Editing an antibody Fv against hemerythrin

The target is subunit A of hemerythrin, an iron-containing oxygen carrier from the marine worm Sipunculus nudus. The site is a mostly helical surface that mixes charged side chains with hydrophobic patches.

Target sequence: MPFPVPDPFVWDTSFQVFYFELDEKHRGIFQALFALGNDNNPSNLKLLYRVTANHFAEEEGFMQTANYGGYRSHKVLHEDFLAKLRSFKAPVPDKDVYFAKDWLVQHIKTIDFKYKNLL

Starting Fv: VH: QVQLVQSGAEVKKPGSSVKVSCKASGGTFDYYTISWVRQAPGQGLEYLGYIWHFSGYANYNEKFKGRVTITADKSTSTAYMELSSLRSEDTAVYYCARKDYGETPSEDGIDVWGQGTMVTVSS VL: DVVMTQSPLSLPVTLGQPASISCRSSQSFSNVVARSSVNWFQQRPGQSPRRLIYKLSNRASGVPDRFSGSGSGTDFTLKISRVEAEDVGVYYCMQRAQFPPTFGQGTKLEIK

Binder residues carry H: or L: for the heavy or light chain, and unprefixed residues belong to the target. Numbering is sequential along each chain. All structures and outcomes come from comparing computed models, not from measurement. Each mutant is compared with the parent sequence, the best design so far.

When introduced together, H:W52Y, L:S30L and L:V33F are predicted to impair binding severely. H:Trp52 only grazes Glu24 and Gln31, whereas the tyrosine hydrogen-bonds to the Glu24 backbone and lies against Arg27 and Gly28. L:Leu30 extends the serine's faint touch on Leu119 to packing against Tyr19, Asn117 and Leu119, and L:Phe33 stays on Tyr19. These added contacts do not explain the decline.

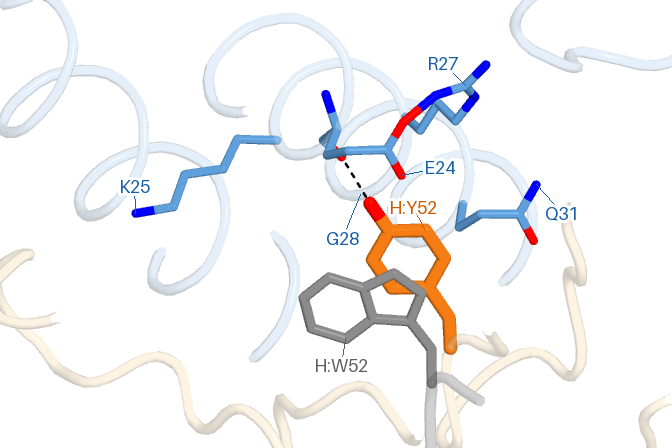
H:W52Y near Glu24, Arg27, Gly28 and Gln31, with the old side chain gray, the new one orange and target residues blue. Here and below, any dashes link polar atoms that lie close in one sampled model; the text counts only contacts that most of the models share.

If H:Y101D, L:R35H and L:R96K are introduced, binding is expected to weaken. H:Tyr101 rests against Lys25, but the short aspartate finds no lasting partner, and neighboring H:Gly102 loses its backbone hydrogen bond to Asn54. L:His35 still brushes Thr65, and L:Lys96 preserves the salt bridge with Glu21, so the disturbed CDR-H3 loop is the likelier cause.

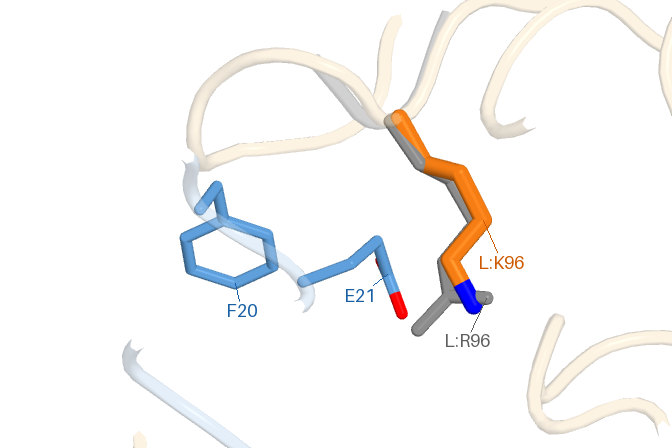
L:R96K beside Phe20 and Glu21.

With H:Y31V and H:T104Q, the modelled association seems to deteriorate. Valine meets Leu47 and Val51 as the tyrosine does, and H:Gln104, like the threonine, only skims Asn54. Farther away, L:Val33 leaves Tyr19. The smaller H:Val31 may cover its hydrophobic patch less fully, although the two edits cannot be separated.

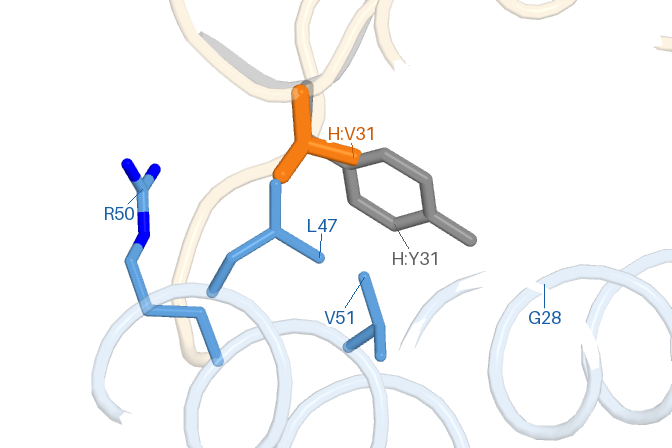
H:Y31V among Gly28, Leu47, Arg50 and Val51.

The mutant with H:E103L, L:S36A and L:R96K may well bind more tightly than the parent sequence, the prediction suggests. H:Leu103 keeps the glutamate's contacts with Tyr49 and Arg50 and adds a backbone-to-backbone hydrogen bond with Asn54. L:Ala36 stays against Phe62, L:Lys96 still pairs with Glu21, and H:Tyr57 gains contact with Gln31. The new bond may help, but no edit is isolated. All three are carried forward.

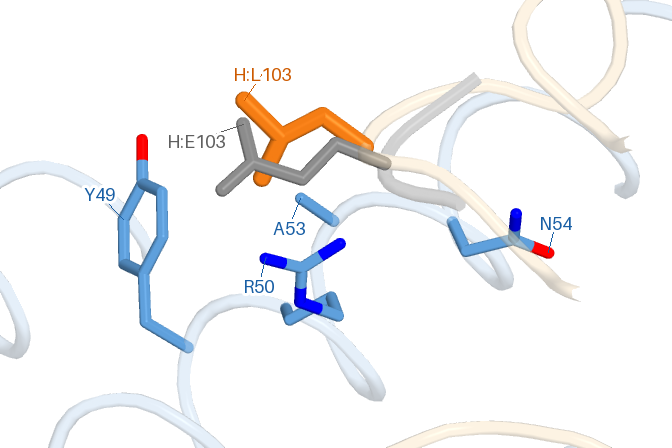
H:E103L beside Tyr49, Arg50, Ala53 and Asn54.

When introduced into this binder, H:D30M, H:Y57D and L:V32K greatly impair predicted binding. In the parent sequence, H:Asp30 grazes Leu47, H:Tyr57 hydrogen-bonds to Arg27 and lies against Gln31, and L:Val32 nestles among Phe62, Thr65, Ala66 and Leu119. The mutant cannot be placed reliably, so its contacts are unknown. Removing an aromatic ring and pushing a charge into a largely nonpolar patch are both plausible costs.

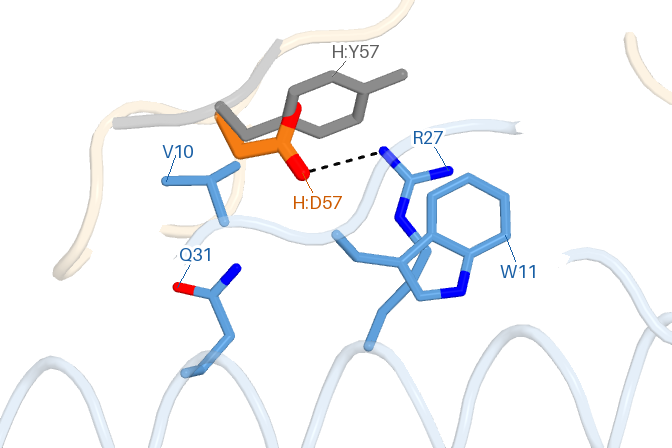
H:Y57D with Val10, Trp11, Arg27 and Gln31, the old binder laid onto the new pose.

If H:F29D, H:L103E and L:P101F are introduced, binding is predicted to improve. H:Phe29 leans on Arg50, whereas aspartate answers its charge with a salt bridge. L:Phe101 reaches Phe20, where proline has no stable contact. The restored H:Glu103 keeps Arg50 but gives up Tyr49 and the Asn54 backbone bond, while H:Trp52 gains a hydrogen bond to Glu24. Charge pairing and aromatic packing plausibly outweigh the losses, and this mutant becomes the parent sequence.

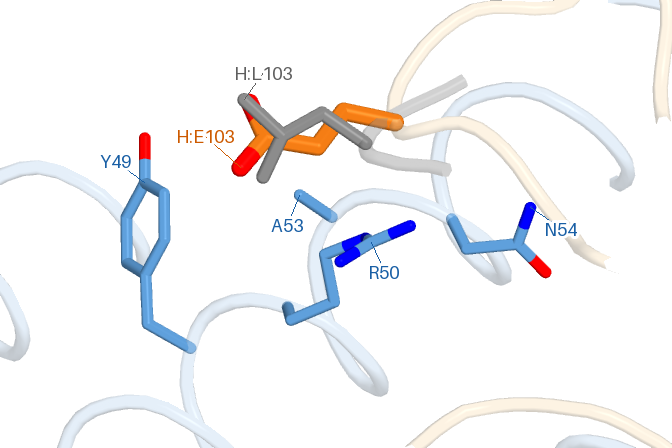
H:L103E beside Tyr49, Arg50, Ala53 and Asn54.

With H:D111E and L:A36S, the computed association seems to hold. Neither acid at H:111 engages the target, and serine sits against Phe62 as alanine does, suggesting that either small residue fits. The parent sequence is retained.

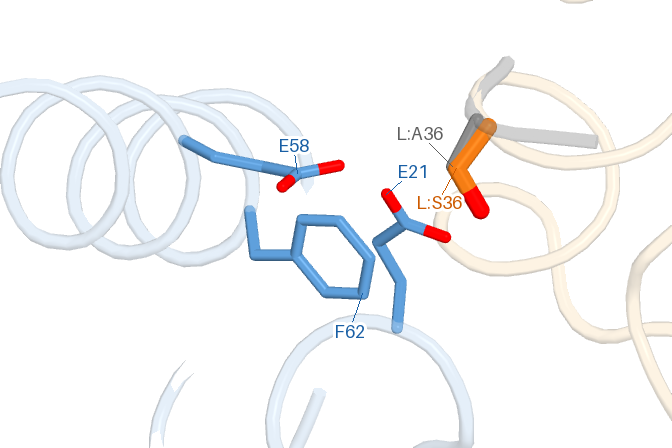
L:A36S with Glu21, Glu58 and Phe62.

Taken as a whole, the mutant with H:K99E, H:D111E and L:K96E is predicted to bind about as tightly as the parent sequence. Neither heavy-chain position has a steady target partner before or after. L:Lys96 by now only brushes Phe20, so reversing its charge breaks no salt bridge of its own. The glutamate does sit near the like-charged Glu21, and L:Lys55 loses its pairing with Glu58, at no evident net cost. These edits are not kept.

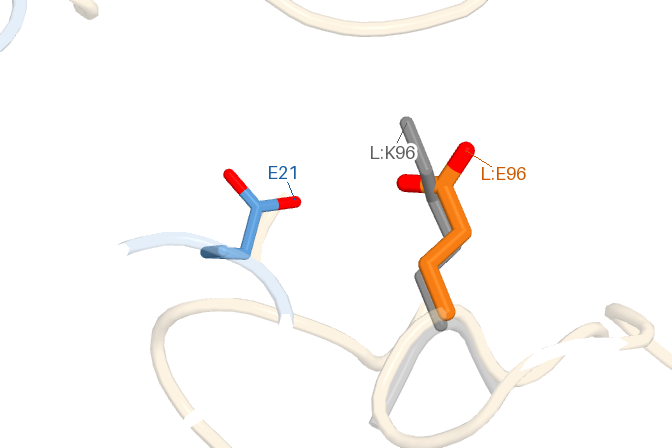
L:K96E near Glu21.

When introduced as a pair, H:K99E and L:A36S have essentially no effect on predicted binding. H:99 remains out of steady contact, and L:36 remains on Phe62. The bridge from L:Lys55 to Glu58 again disappears, which suggests that it contributes little. The parent sequence stands.

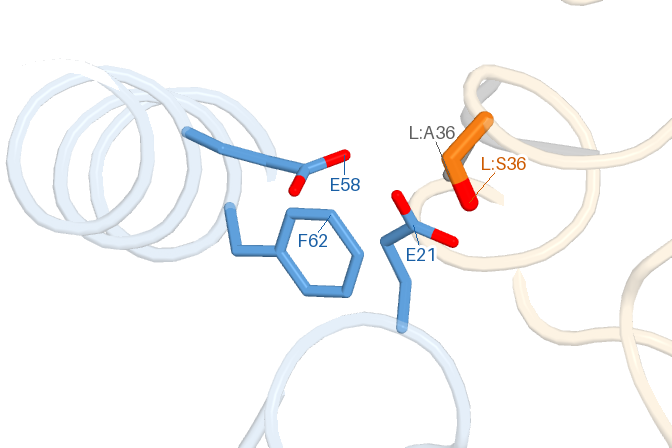
L:A36S near Glu21, Glu58 and Phe62.

If H:G109S and L:S30L are introduced, binding is expected to improve slightly. Neither new residue holds on to the target, and the faint contact of L:Ser30 with Leu119 vanishes. Nearby, however, L:Asn31 and L:Val33 settle against Tyr19, and the L:Val32 backbone hydrogen-bonds to that of Leu119. The benefit may therefore be indirect, through the shape of CDR-L1. Both edits join the parent sequence.

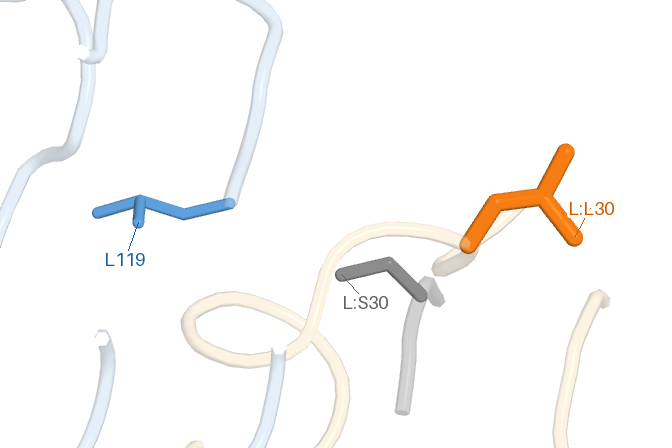
L:S30L near Leu119.

With H:D111E, L:L30S and L:A36S, the modelled association seems about unchanged. H:111 still has no partner, and L:36 still meets Phe62. L:Ser30 grazes Leu119 again, while the new L:Asn31 contact and L:Val32 hydrogen bond disappear, hinting that they depend on the leucine. Heavy-chain gains at Leu47, Asn54 and Ala57 may compensate. Nothing is carried forward.

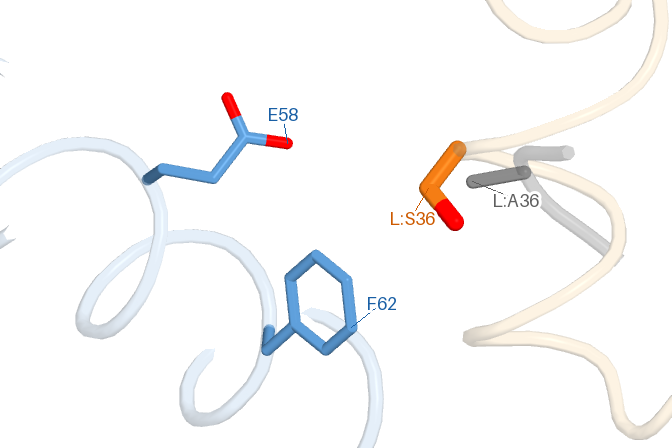
L:A36S beside Glu58 and Phe62.

Judging by the prediction, the mutant with H:Y101E, L:V33P and L:S37G may well bind as tightly as the parent sequence. H:Glu101 replaces the tyrosine's packing with a salt bridge to Lys25 and keeps the backbone bond to Arg50, but repulsion from Glu21 may offset any benefit. L:Pro33 retains the valine's contacts with Tyr19 and Phe62 and adds Leu119, while L:37 stays unengaged. The parent sequence is kept.

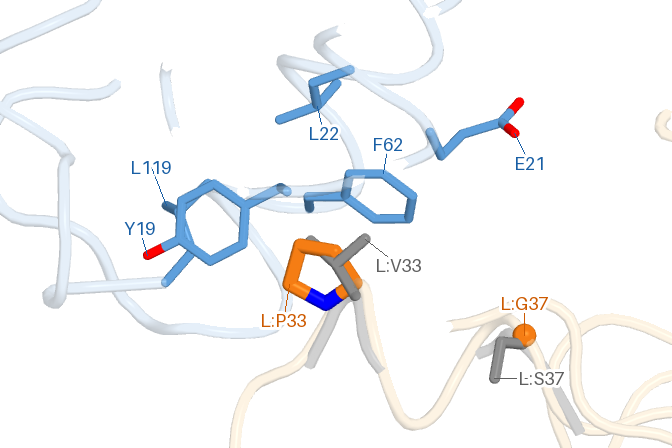
L:V33P and L:S37G with Tyr19, Glu21, Leu22, Phe62 and Leu119.

When introduced together, H:D29W, H:F54M and L:V32Y sharply impair computed binding. H:Trp29 lies against Leu47 and Arg50 but cannot form the salt bridge. H:Phe54 covers Gly28, Gln31, Ala32, Leu47 and Val51, whereas methionine only skims Asn44 and Leu47. The bulky L:Tyr32 shifts toward Glu58 and Gly61, abandoning Ala66 and Leu119 along with the backbone bond. Any of these losses could contribute.

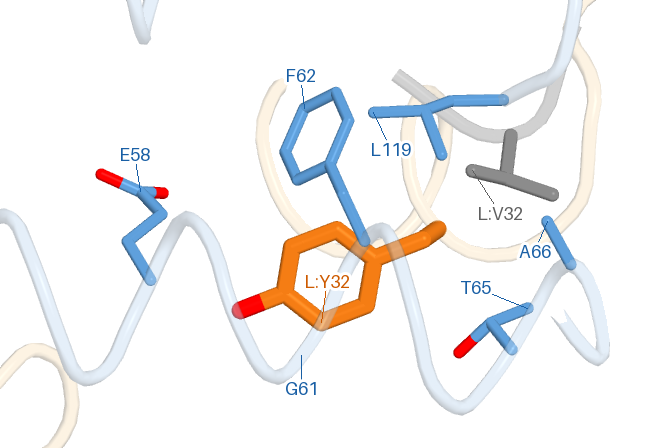
L:V32Y among Glu58, Gly61, Phe62, Thr65, Ala66 and Leu119.

If H:Y101Q, L:A97W and L:F101V are introduced, binding is predicted to stay about the same. H:Gln101 trades the tyrosine's packing for a hydrogen bond to Lys25 and a backbone bond to Asn54. L:Val101 loses Phe20, but L:Trp97 reaches Tyr19 where alanine only brushes Phe20, so one aromatic contact may stand in for another. The edits are not adopted.

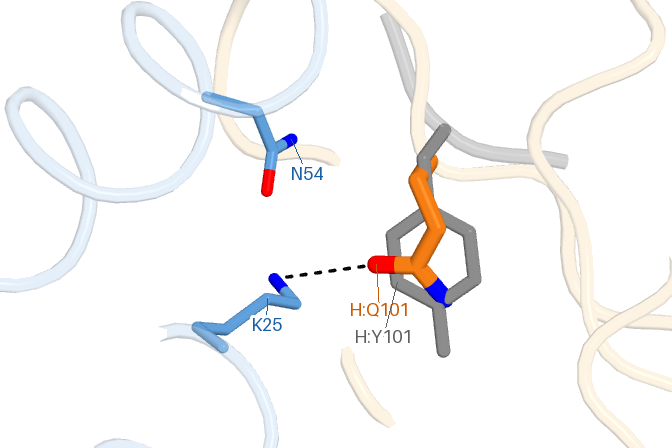
H:Y101Q beside Lys25 and Asn54.

The best design overall carries H:F29D, H:G109S, L:S30L, L:S36A, L:R96K and L:P101F. It is predicted to bind far better than the start, with a confidently modelled interface.

Final Fv: VH: QVQLVQSGAEVKKPGSSVKVSCKASGGTDDYYTISWVRQAPGQGLEYLGYIWHFSGYANYNEKFKGRVTITADKSTSTAYMELSSLRSEDTAVYYCARKDYGETPSEDSIDVWGQGTMVTVSS VL: DVVMTQSPLSLPVTLGQPASISCRSSQSFLNVVARASVNWFQQRPGQSPRRLIYKLSNRASGVPDRFSGSGSGTDFTLKISRVEAEDVGVYYCMQKAQFPFTFGQGTKLEIK

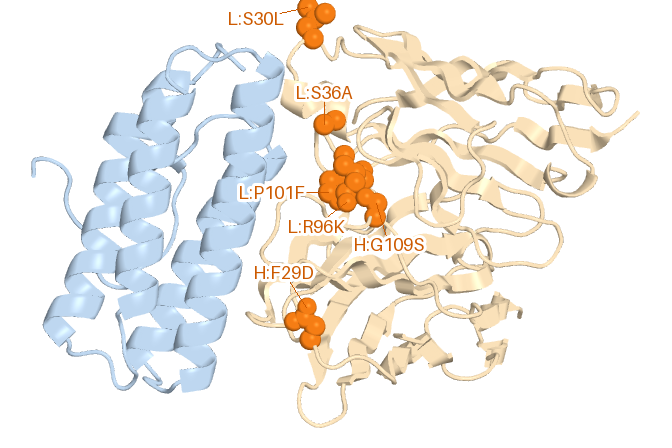
The final complex, with the target pale blue, the binder pale orange and side chains that differ from the start as orange spheres.

On the heavy chain, the predictions favor an acid at H:29 facing Arg50 and a set of aromatics: H:Tyr31 over Val51, H:Tyr50 and H:Trp52 bonding to Glu24, H:Phe54 on the patch around Ala32 and Leu47, and H:Tyr57 against Arg27. CDR-H3 supplies backbone hydrogen bonds to Arg50 and Asn54, and H:101 appears to need enough length to reach Lys25, as tyrosine, glutamate and glutamine do.

On the light chain, they favor a compact nonpolar residue at L:32 between Phe62 and Leu119, a small one at L:36, and aromatic contact from CDR-L3 with Phe20 or Tyr19. Leucine at L:30 may help a little, while charge at H:99 and L:96 seems to matter little. With the caution that these edits occur only in combination, the predictions argue against replacing the aromatics at H:31, H:52, H:54 and H:57, shortening H:101 to aspartate, or putting charge or bulk at L:32.